# Nanobody substitutions at the surface of a chorismate pyruvate-lyase

The target was a probable chorismate pyruvate-lyase from Azoarcus sp.

Target sequence: MQHPASGESWLARPPRTAERRLRPWLTDPASLTARIRMRCGMFGVRVLRQSAGALTPDERRLLGLRAGERALLREVLLIADGRPVVFARSVLAQREQRGGWLRLWRGIGSRPLGAALFSDPRIRRQPLACARIGAADARYHLARRALAGAATLPPALWARRSVFRLHGRSLLVSEFFLPAILGLPDDPL

Starting nanobody, numbered sequentially along its chain: QLQLVESGGGLVQAGGSMRLSCAASRNVANWLHGWHRQAPGKQRELVAKIHGDVTNYADSVKGRFTISRDNTKNTVYLQMNSLKVEDTAVYYCAAWNMGTREYYWGQGTQVTVSS

Predicted complex (target, then binder):
């Protein structure tokens, strides 16, 4: 099976071909969780997985990990007014599972990770990058399965990612925008 | 129709504190609420907003101002601490109904911070 040529290229800014209404979601450096909660009456998190698992090649490259290195994975749906709007995936490499990150990982439960990350001034976020993630990427299919037929996905999903740093240790967060995100109302204030 | 009435403004010395209130004429518990301000010769700017328990602040006021809400009184507050001369402005409250997409502004209240 050939590897895809597109969808593995992470860009500092979304290209002009990205959906216009999605561009603010891809680029806003503030908390995604807070942005969603400001635009819905009821916000929830559905935890799909929090366990050890396999990384994608681009996750390994970004984190500087060799093939076979283990990581803890957290996969969730962010739910706005009963509809999934984001599939989120967090990666904590085994060598990063210490101190503040381990405490956060163990204690997060069903809480939104974004709220915890942005409430701690010791945590710094590195610049966002975005990519178009198609059906050749395992994460596209993870998002599709998580929806369990509740929505039809387009051929690709726009995603963003960033690395959060705490005391020199890294946590990777990737967010895959589902079609329903565009149904959230604008915030006029 | 919804009426928003601001109160609590006035003159305060730099470093001081002041609390603004915005009383709504009917139930606005599920609305988006905000405070804006406009200094002489400048554009109106967002200060703070709240929806449910989620808040957002302009960088210039983070750590000094707190927006809060009392749903039993249909009132939104802006607690302003460590006031600076550059906080001098007319402060306006606003409310926005997500479902109907209607929004309303109050008449404004003057805050003057003296050195």
């Amino acid at each position: 099976m050939q590897h895809p040529a597109s969808g593995e290229s992470w860009l500092a800014r979304p290209p002009r071909t990205a959906e216009r209404r999605l561009r603010p979601w891809l680029t806003d450096p503030a908390s995604l969780t807070a942005r969603i909660r400001m635009r819905c009456g009821m916000f929830g998190v559905r935890v799909l997985r929090q366990s050890a698992g396999a990384l994608t090649p681009d996750e390994r490259r970004l984190l500087g990990l060799r093939a076979g290195e283990r990581a803890l994975l957290r996969e969730v749906l962010l739910i706005a007014d009963g509809r999934p709007v984001v599939f989120a995936r967090s990666v904590l490499a085994q060598r990063e599972q210490r101190g503040g990150w381990l405490r956060l990982w163990r204690g997060i439960g069903s809480r939104p990770l974004g709220a915890a990350l942005f409430s701690d001034p010791r945590i710094r976020r590195q610049p966002l990058a975005c990519a178009r993630i198609g059906a050749a990427d395992a994460r596209y299919h993870l998002a599709r399965r998580a929806l369990a037929g509740a929505a039809t996905l387009p051929p690709a999903l726009w995603a963003r990612r960033s690395v959060f740093r705490l005391h020199g240790r890294s946590l990777l967060v990737s967010e895959f925008f589902l079609p329903a995100i565009l149904g959230l109302p604008d915030d006029p204030l | 129709q919804l009426q928003l009435v601001e109160s609590g403004g006035g003159l305060v010395q730099a470093g001081g504190s002041m609390r603004l209130s915005c009383a709504a004429s009917r139930n606005v518990a599920n609305w988006l609420h905000g405070w804006h301000r406009q200094a002489p010769g400048k554009q109106r700017e967002l200060v703070a907003k709240i929806h449910g328990d989620v808040t957002n602040y302009a960088d210039s006021v983070k750590g000094r101002f707190t927006i809060s809400r009392d749903n039993t009184k249909n009132t939104v507050y802006l607690q302003m601490n460590s006031l600076k001369v550059e906080d001098t402005a007319v402060y306006y409250c606003a409310a926005w109904n997500m479902g109907t997409r209607e929004y309303y502004w109050g008449q404004g209240t003057q805050v003057t911070v003296s050195s």

All structures and outcomes here were computed, and none was confirmed by experiment.

## Trial 1: D53E

The CDR2 substitution D53E reduced predicted binding relative to the starting design. Binder D53 had formed a salt bridge with target R37. Glutamate kept the charge but added a methylene, so the longer reach may have suited this arrangement poorly. The variant could not be placed reliably on the target.

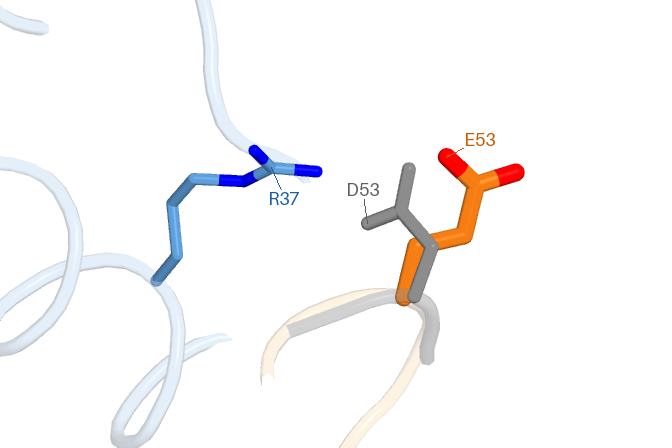
D53E near target R37, with the old side chain gray, the new one orange and target residues blue. Only one of the repeated predictions is pictured each time, with dashes for its possible hydrogen bonds; the text goes by what most predictions agree on, which may be fewer bonds.

## Trial 2: W96A

W96A, in CDR3, was predicted to destabilize the complex. The tryptophan had rested against target P188. Aromatic faces pair well with proline rings, and alanine probably offered too little surface, although its position remained uncertain.

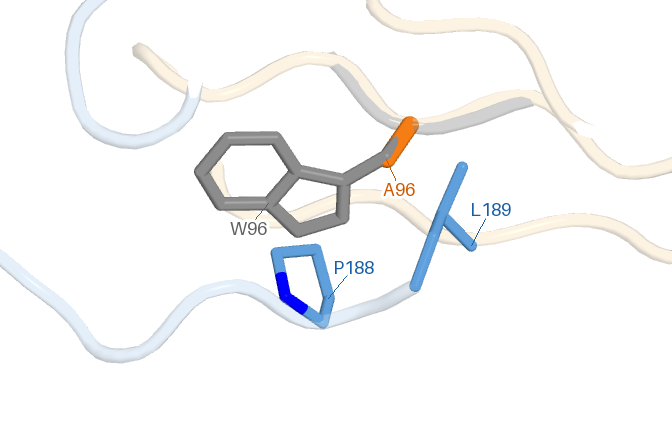
W96A with target P188 and L189, the old binder overlaid on the new pose.

## Trial 3: L32Y

The CDR1 variant L32Y ranked lower than the starting design. Leucine had made nonpolar contacts with target M38 and L189. No dependable pose emerged for tyrosine, whose rigid ring and hydroxyl may have been hard to accommodate there.

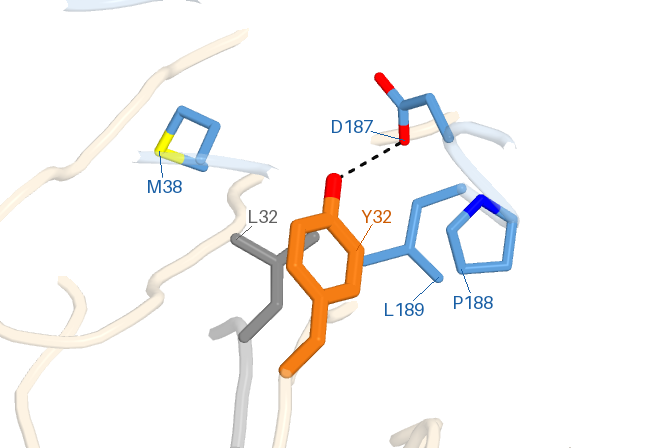
L32Y with target M38, D187, P188 and L189.

## Trial 4: H51L/D53E/M98K/E102R

Changing CDR2 and CDR3 through H51L/D53E/M98K/E102R reduced predicted binding. Binder H51 had hydrogen-bonded to the target backbone at R37 and C40 and touched M38, while D53 had paired with target R37. Binder M98 had lain against target R39, C40 and P185; E102 had no consistent partner. Added positive charge near the target's arginines was a plausible liability, but the new pose was uncertain and no single substitution could be blamed.

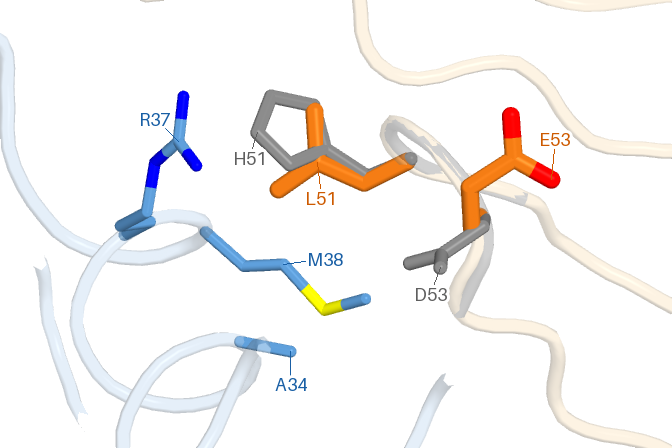
H51L/D53E with target A34, R37 and M38, the old binder overlaid on the new pose.

## Trial 5: H33W/G34F/V54Y/W96M

H33W/G34F/V54Y/W96M, spanning all three CDRs, was expected to be a weaker binder. Binder H33 and G34 had only grazed target L189, whereas V54 had fitted against target A34, R37 and M38, and W96 against P188. Three larger side chains may have crowded the interface, or the tryptophan at 96 may have been missed. Without a reliable pose, the cause stayed open.

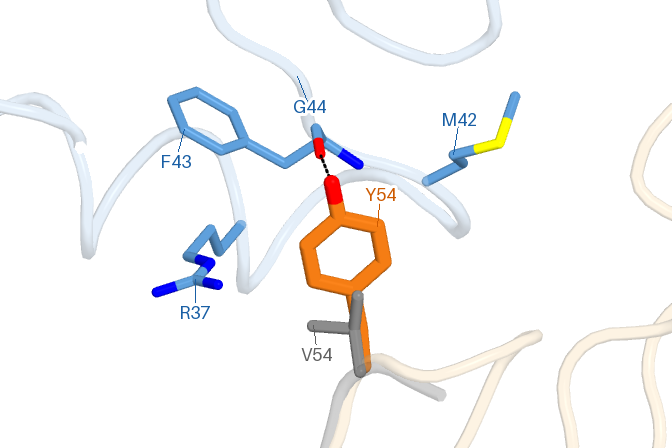
V54Y with target R37, M42, F43 and G44, the old binder overlaid on the new pose.

## Trial 6: N56W

N56W, in CDR2, left predicted binding essentially unchanged, and the starting design remained the current lead. Asparagine had just brushed target M38. The much larger indole brought no evident benefit, and its placement was unresolved.

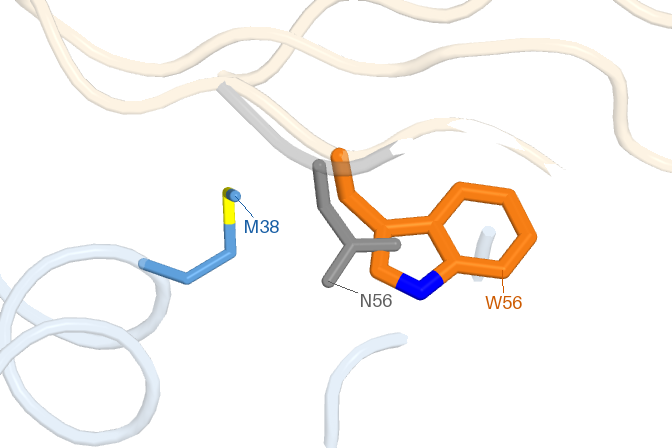
N56W with target M38.

## Trial 7: N56D

N56D ranked slightly higher and became the current lead. Like asparagine, aspartate made only marginal contact with target M38, so the contacts did not explain the gain. A negative charge may have been mildly favorable near this arginine-bearing part of the target.

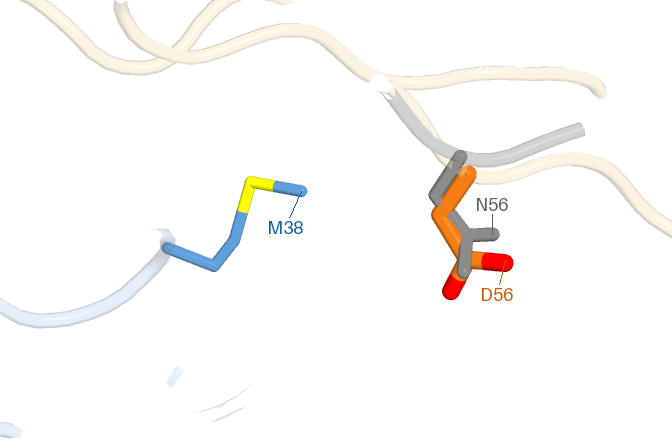
N56D with target M38.

## Trial 8: T55V

Adding T55V to CDR2 of the current lead reduced predicted binding. Threonine and valine both merely skimmed target M38. The exchange of a hydroxyl for a methyl group thus carried a cost that the interface contacts did not account for.

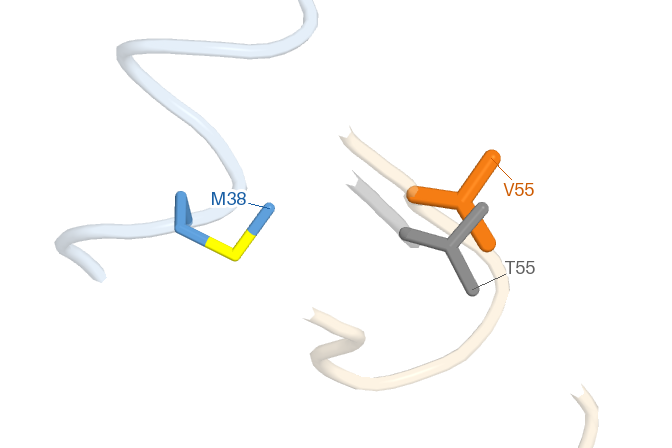
T55V with target M38.

## Trial 9: K49F/H51L/V54Y/W96V

K49F/H51L/V54Y/W96V, in CDR2 and CDR3, ranked far lower than the current lead. Binder K49 had formed a salt bridge with target D187, and H51 a hydrogen bond to the backbone of target R37. Neither replacement side chain could make such bonds. The set also altered V54, against target A34, R37 and M38, and shrank W96, against target P185 and P188. Several losses probably combined, though no clear pose was obtained.

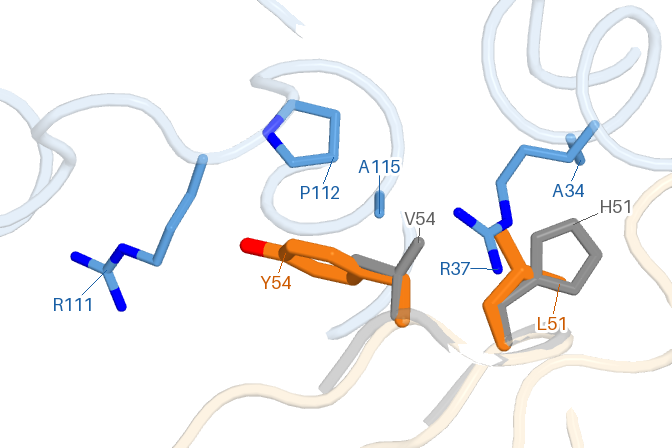
H51L/V54Y with target A34, R37, R111, P112 and A115, the old binder overlaid on the new pose.

## Trial 10: V28I/H51L/G52D/D53E

V28I/H51L/G52D/D53E, in CDR1 and CDR2, improved predicted binding, and all four substitutions joined N56D in the current lead. The pose shifted. Binder L51 gave up histidine's hydrogen bond and settled against target A34, R37 and M38. D52 took over the salt bridge to target R37, where glycine had made no steady contact, and E53 now lay against target F118. Binder position 28 still had no regular partner.

Elsewhere, binder D56 gained a salt bridge with target R35, V54 traded target R37 for A30, and M98 lost target R39 and C40. D53E had ranked lower alone, and H51L had appeared only in lower-ranking sets, suggesting that their effects depended on context. The new aspartate may have enabled the rearrangement, but no variant isolated it.

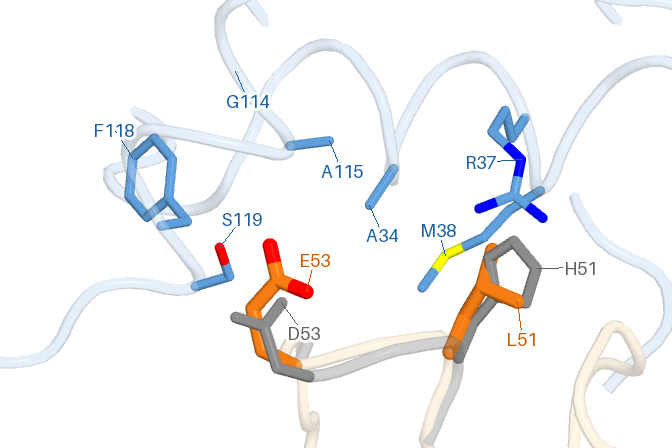
H51L/D53E with target A34, R37, M38 and F118 among others, the old binder overlaid on the new pose.

## Trial 11: E53Y

E53Y, in CDR2, was predicted to destabilize the complex. Tyrosine met target S119 instead of F118. Binder M98 gained contacts with target R39, C40 and P188, but V54 lost target M38, and L46 and Y103 both lost target L189. These hydrophobic losses seemed to outweigh the gains.

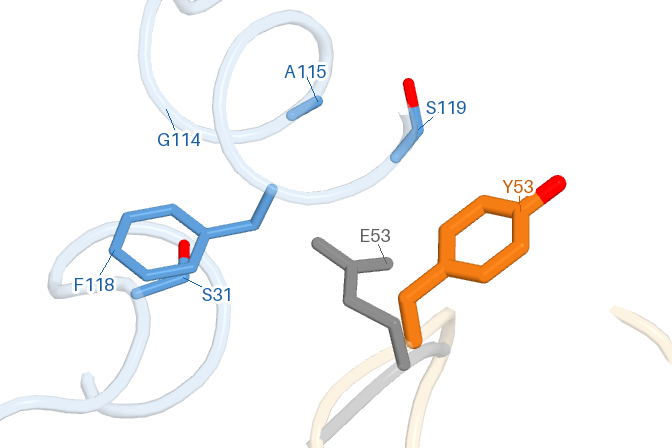
E53Y with target S31, G114, A115, F118 and S119.

## Trial 12: W31Y/H33V/V54Y/Y103V

W31Y/H33V/V54Y/Y103V ranked lower than the current lead. In CDR1, position 31 still lacked a steady contact and position 33 still grazed target L189. In CDR2, Y54 kept valine's partners and added target R35, while CDR3 position 103 switched from target L189 to P188.

Binder N30 and E53 gained hydrogen bonds to target R37 and S31, respectively, and K49 reached target M38. However, binder L32, L46 and L51 lost their respective contacts with target P188, L189 and A34. The new interactions apparently did not repay the lost leucine packing.

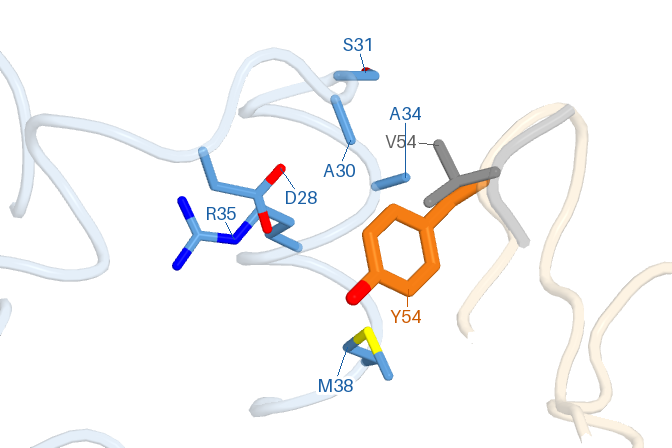
V54Y with target D28, A30, S31, A34, R35 and M38.

## Trial 13: L32I/K49D/D52E/W96D

L32I/K49D/D52E/W96D, across all three CDRs, was expected to be a far weaker binder. K49D put a like charge where lysine had paired with target D187, and W96D replaced the ring against target P188 with a small carboxylate. More subtly, L32I reshaped a side chain touching target M38, P188 and L189, and D52E lengthened the partner of target R37. The charge changes were the likelier causes, but neither was tested alone and the pose was indeterminate.

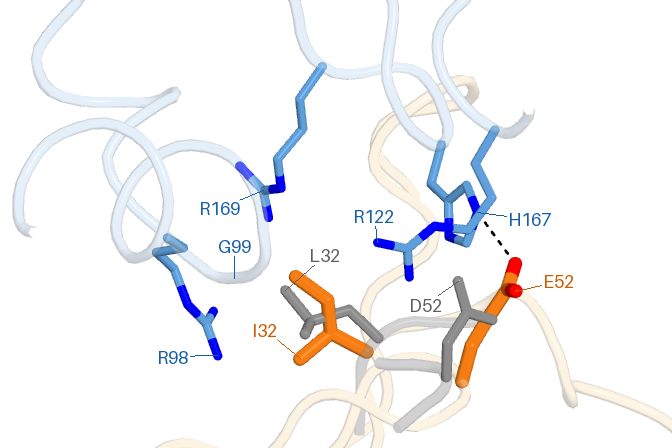
L32I/D52E with target R98, G99, R122, H167 and R169, the old binder overlaid on the new pose.

## Trial 14: Y103L

Y103L, in CDR3, greatly improved predicted binding and was kept. Tyrosine had packed against target L189, whereas leucine only brushed P188 and L189. Binder A94 gained contact with target L189, and L32 lost target P188. Leucine may have let L189 settle closer to the nanobody's body, although these modest changes did not fully explain so large a gain.

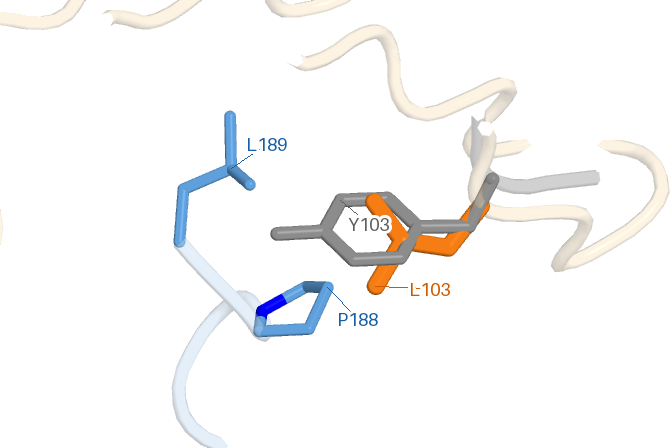
Y103L with target P188 and L189.

## What the predictions favored

The best design carried V28I/H51L/G52D/D53E/N56D/Y103L, ranked far higher than the start and had a confidently predicted interface.

Final sequence: QLQLVESGGGLVQAGGSMRLSCAASRNIANWLHGWHRQAPGKQRELVAKILDEVTDYADSVKGRFTISRDNTKNTVYLQMNSLKVEDTAVYYCAAWNMGTRELYWGQGTQVTVSS

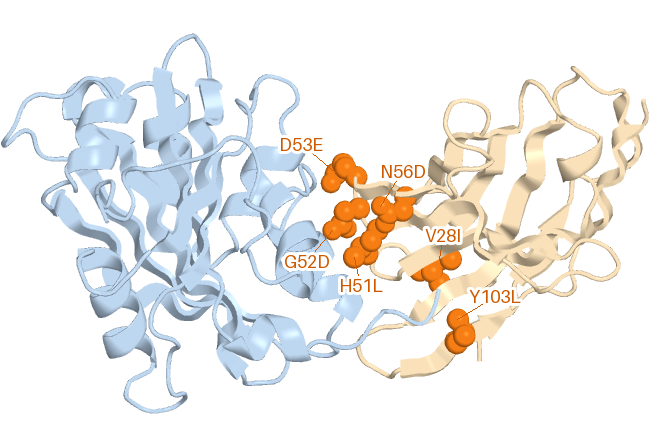
The final complex, with the target pale blue, the binder pale orange and side chains differing from the start as orange spheres.

The predictions favored a binder that engaged two patches. At the target helix bearing A34, R35, R37 and M38, they favored aliphatic side chains at binder positions 51, 54 and 98, with aspartates at 52 and 56 pairing with target R37 and R35. At the target's tail, they favored a positive K49 opposite D187 and an aromatic W96 against P188. Target L189 was surrounded by binder L32, A94 and framework residues L46 and H36, the histidine also hydrogen-bonding to its backbone. Nearby, leucine was strongly preferred to tyrosine at binder position 103.

Single substitutions argued against tyrosine at binder positions 32 and 53, valine at 55 and alanine at 96. Combined substitutions cautioned, less conclusively, against tyrosine at 54, lysine at 98 and losing the positive charge at 49. Overall, the predictions favored matched charges and close nonpolar fit over added bulk.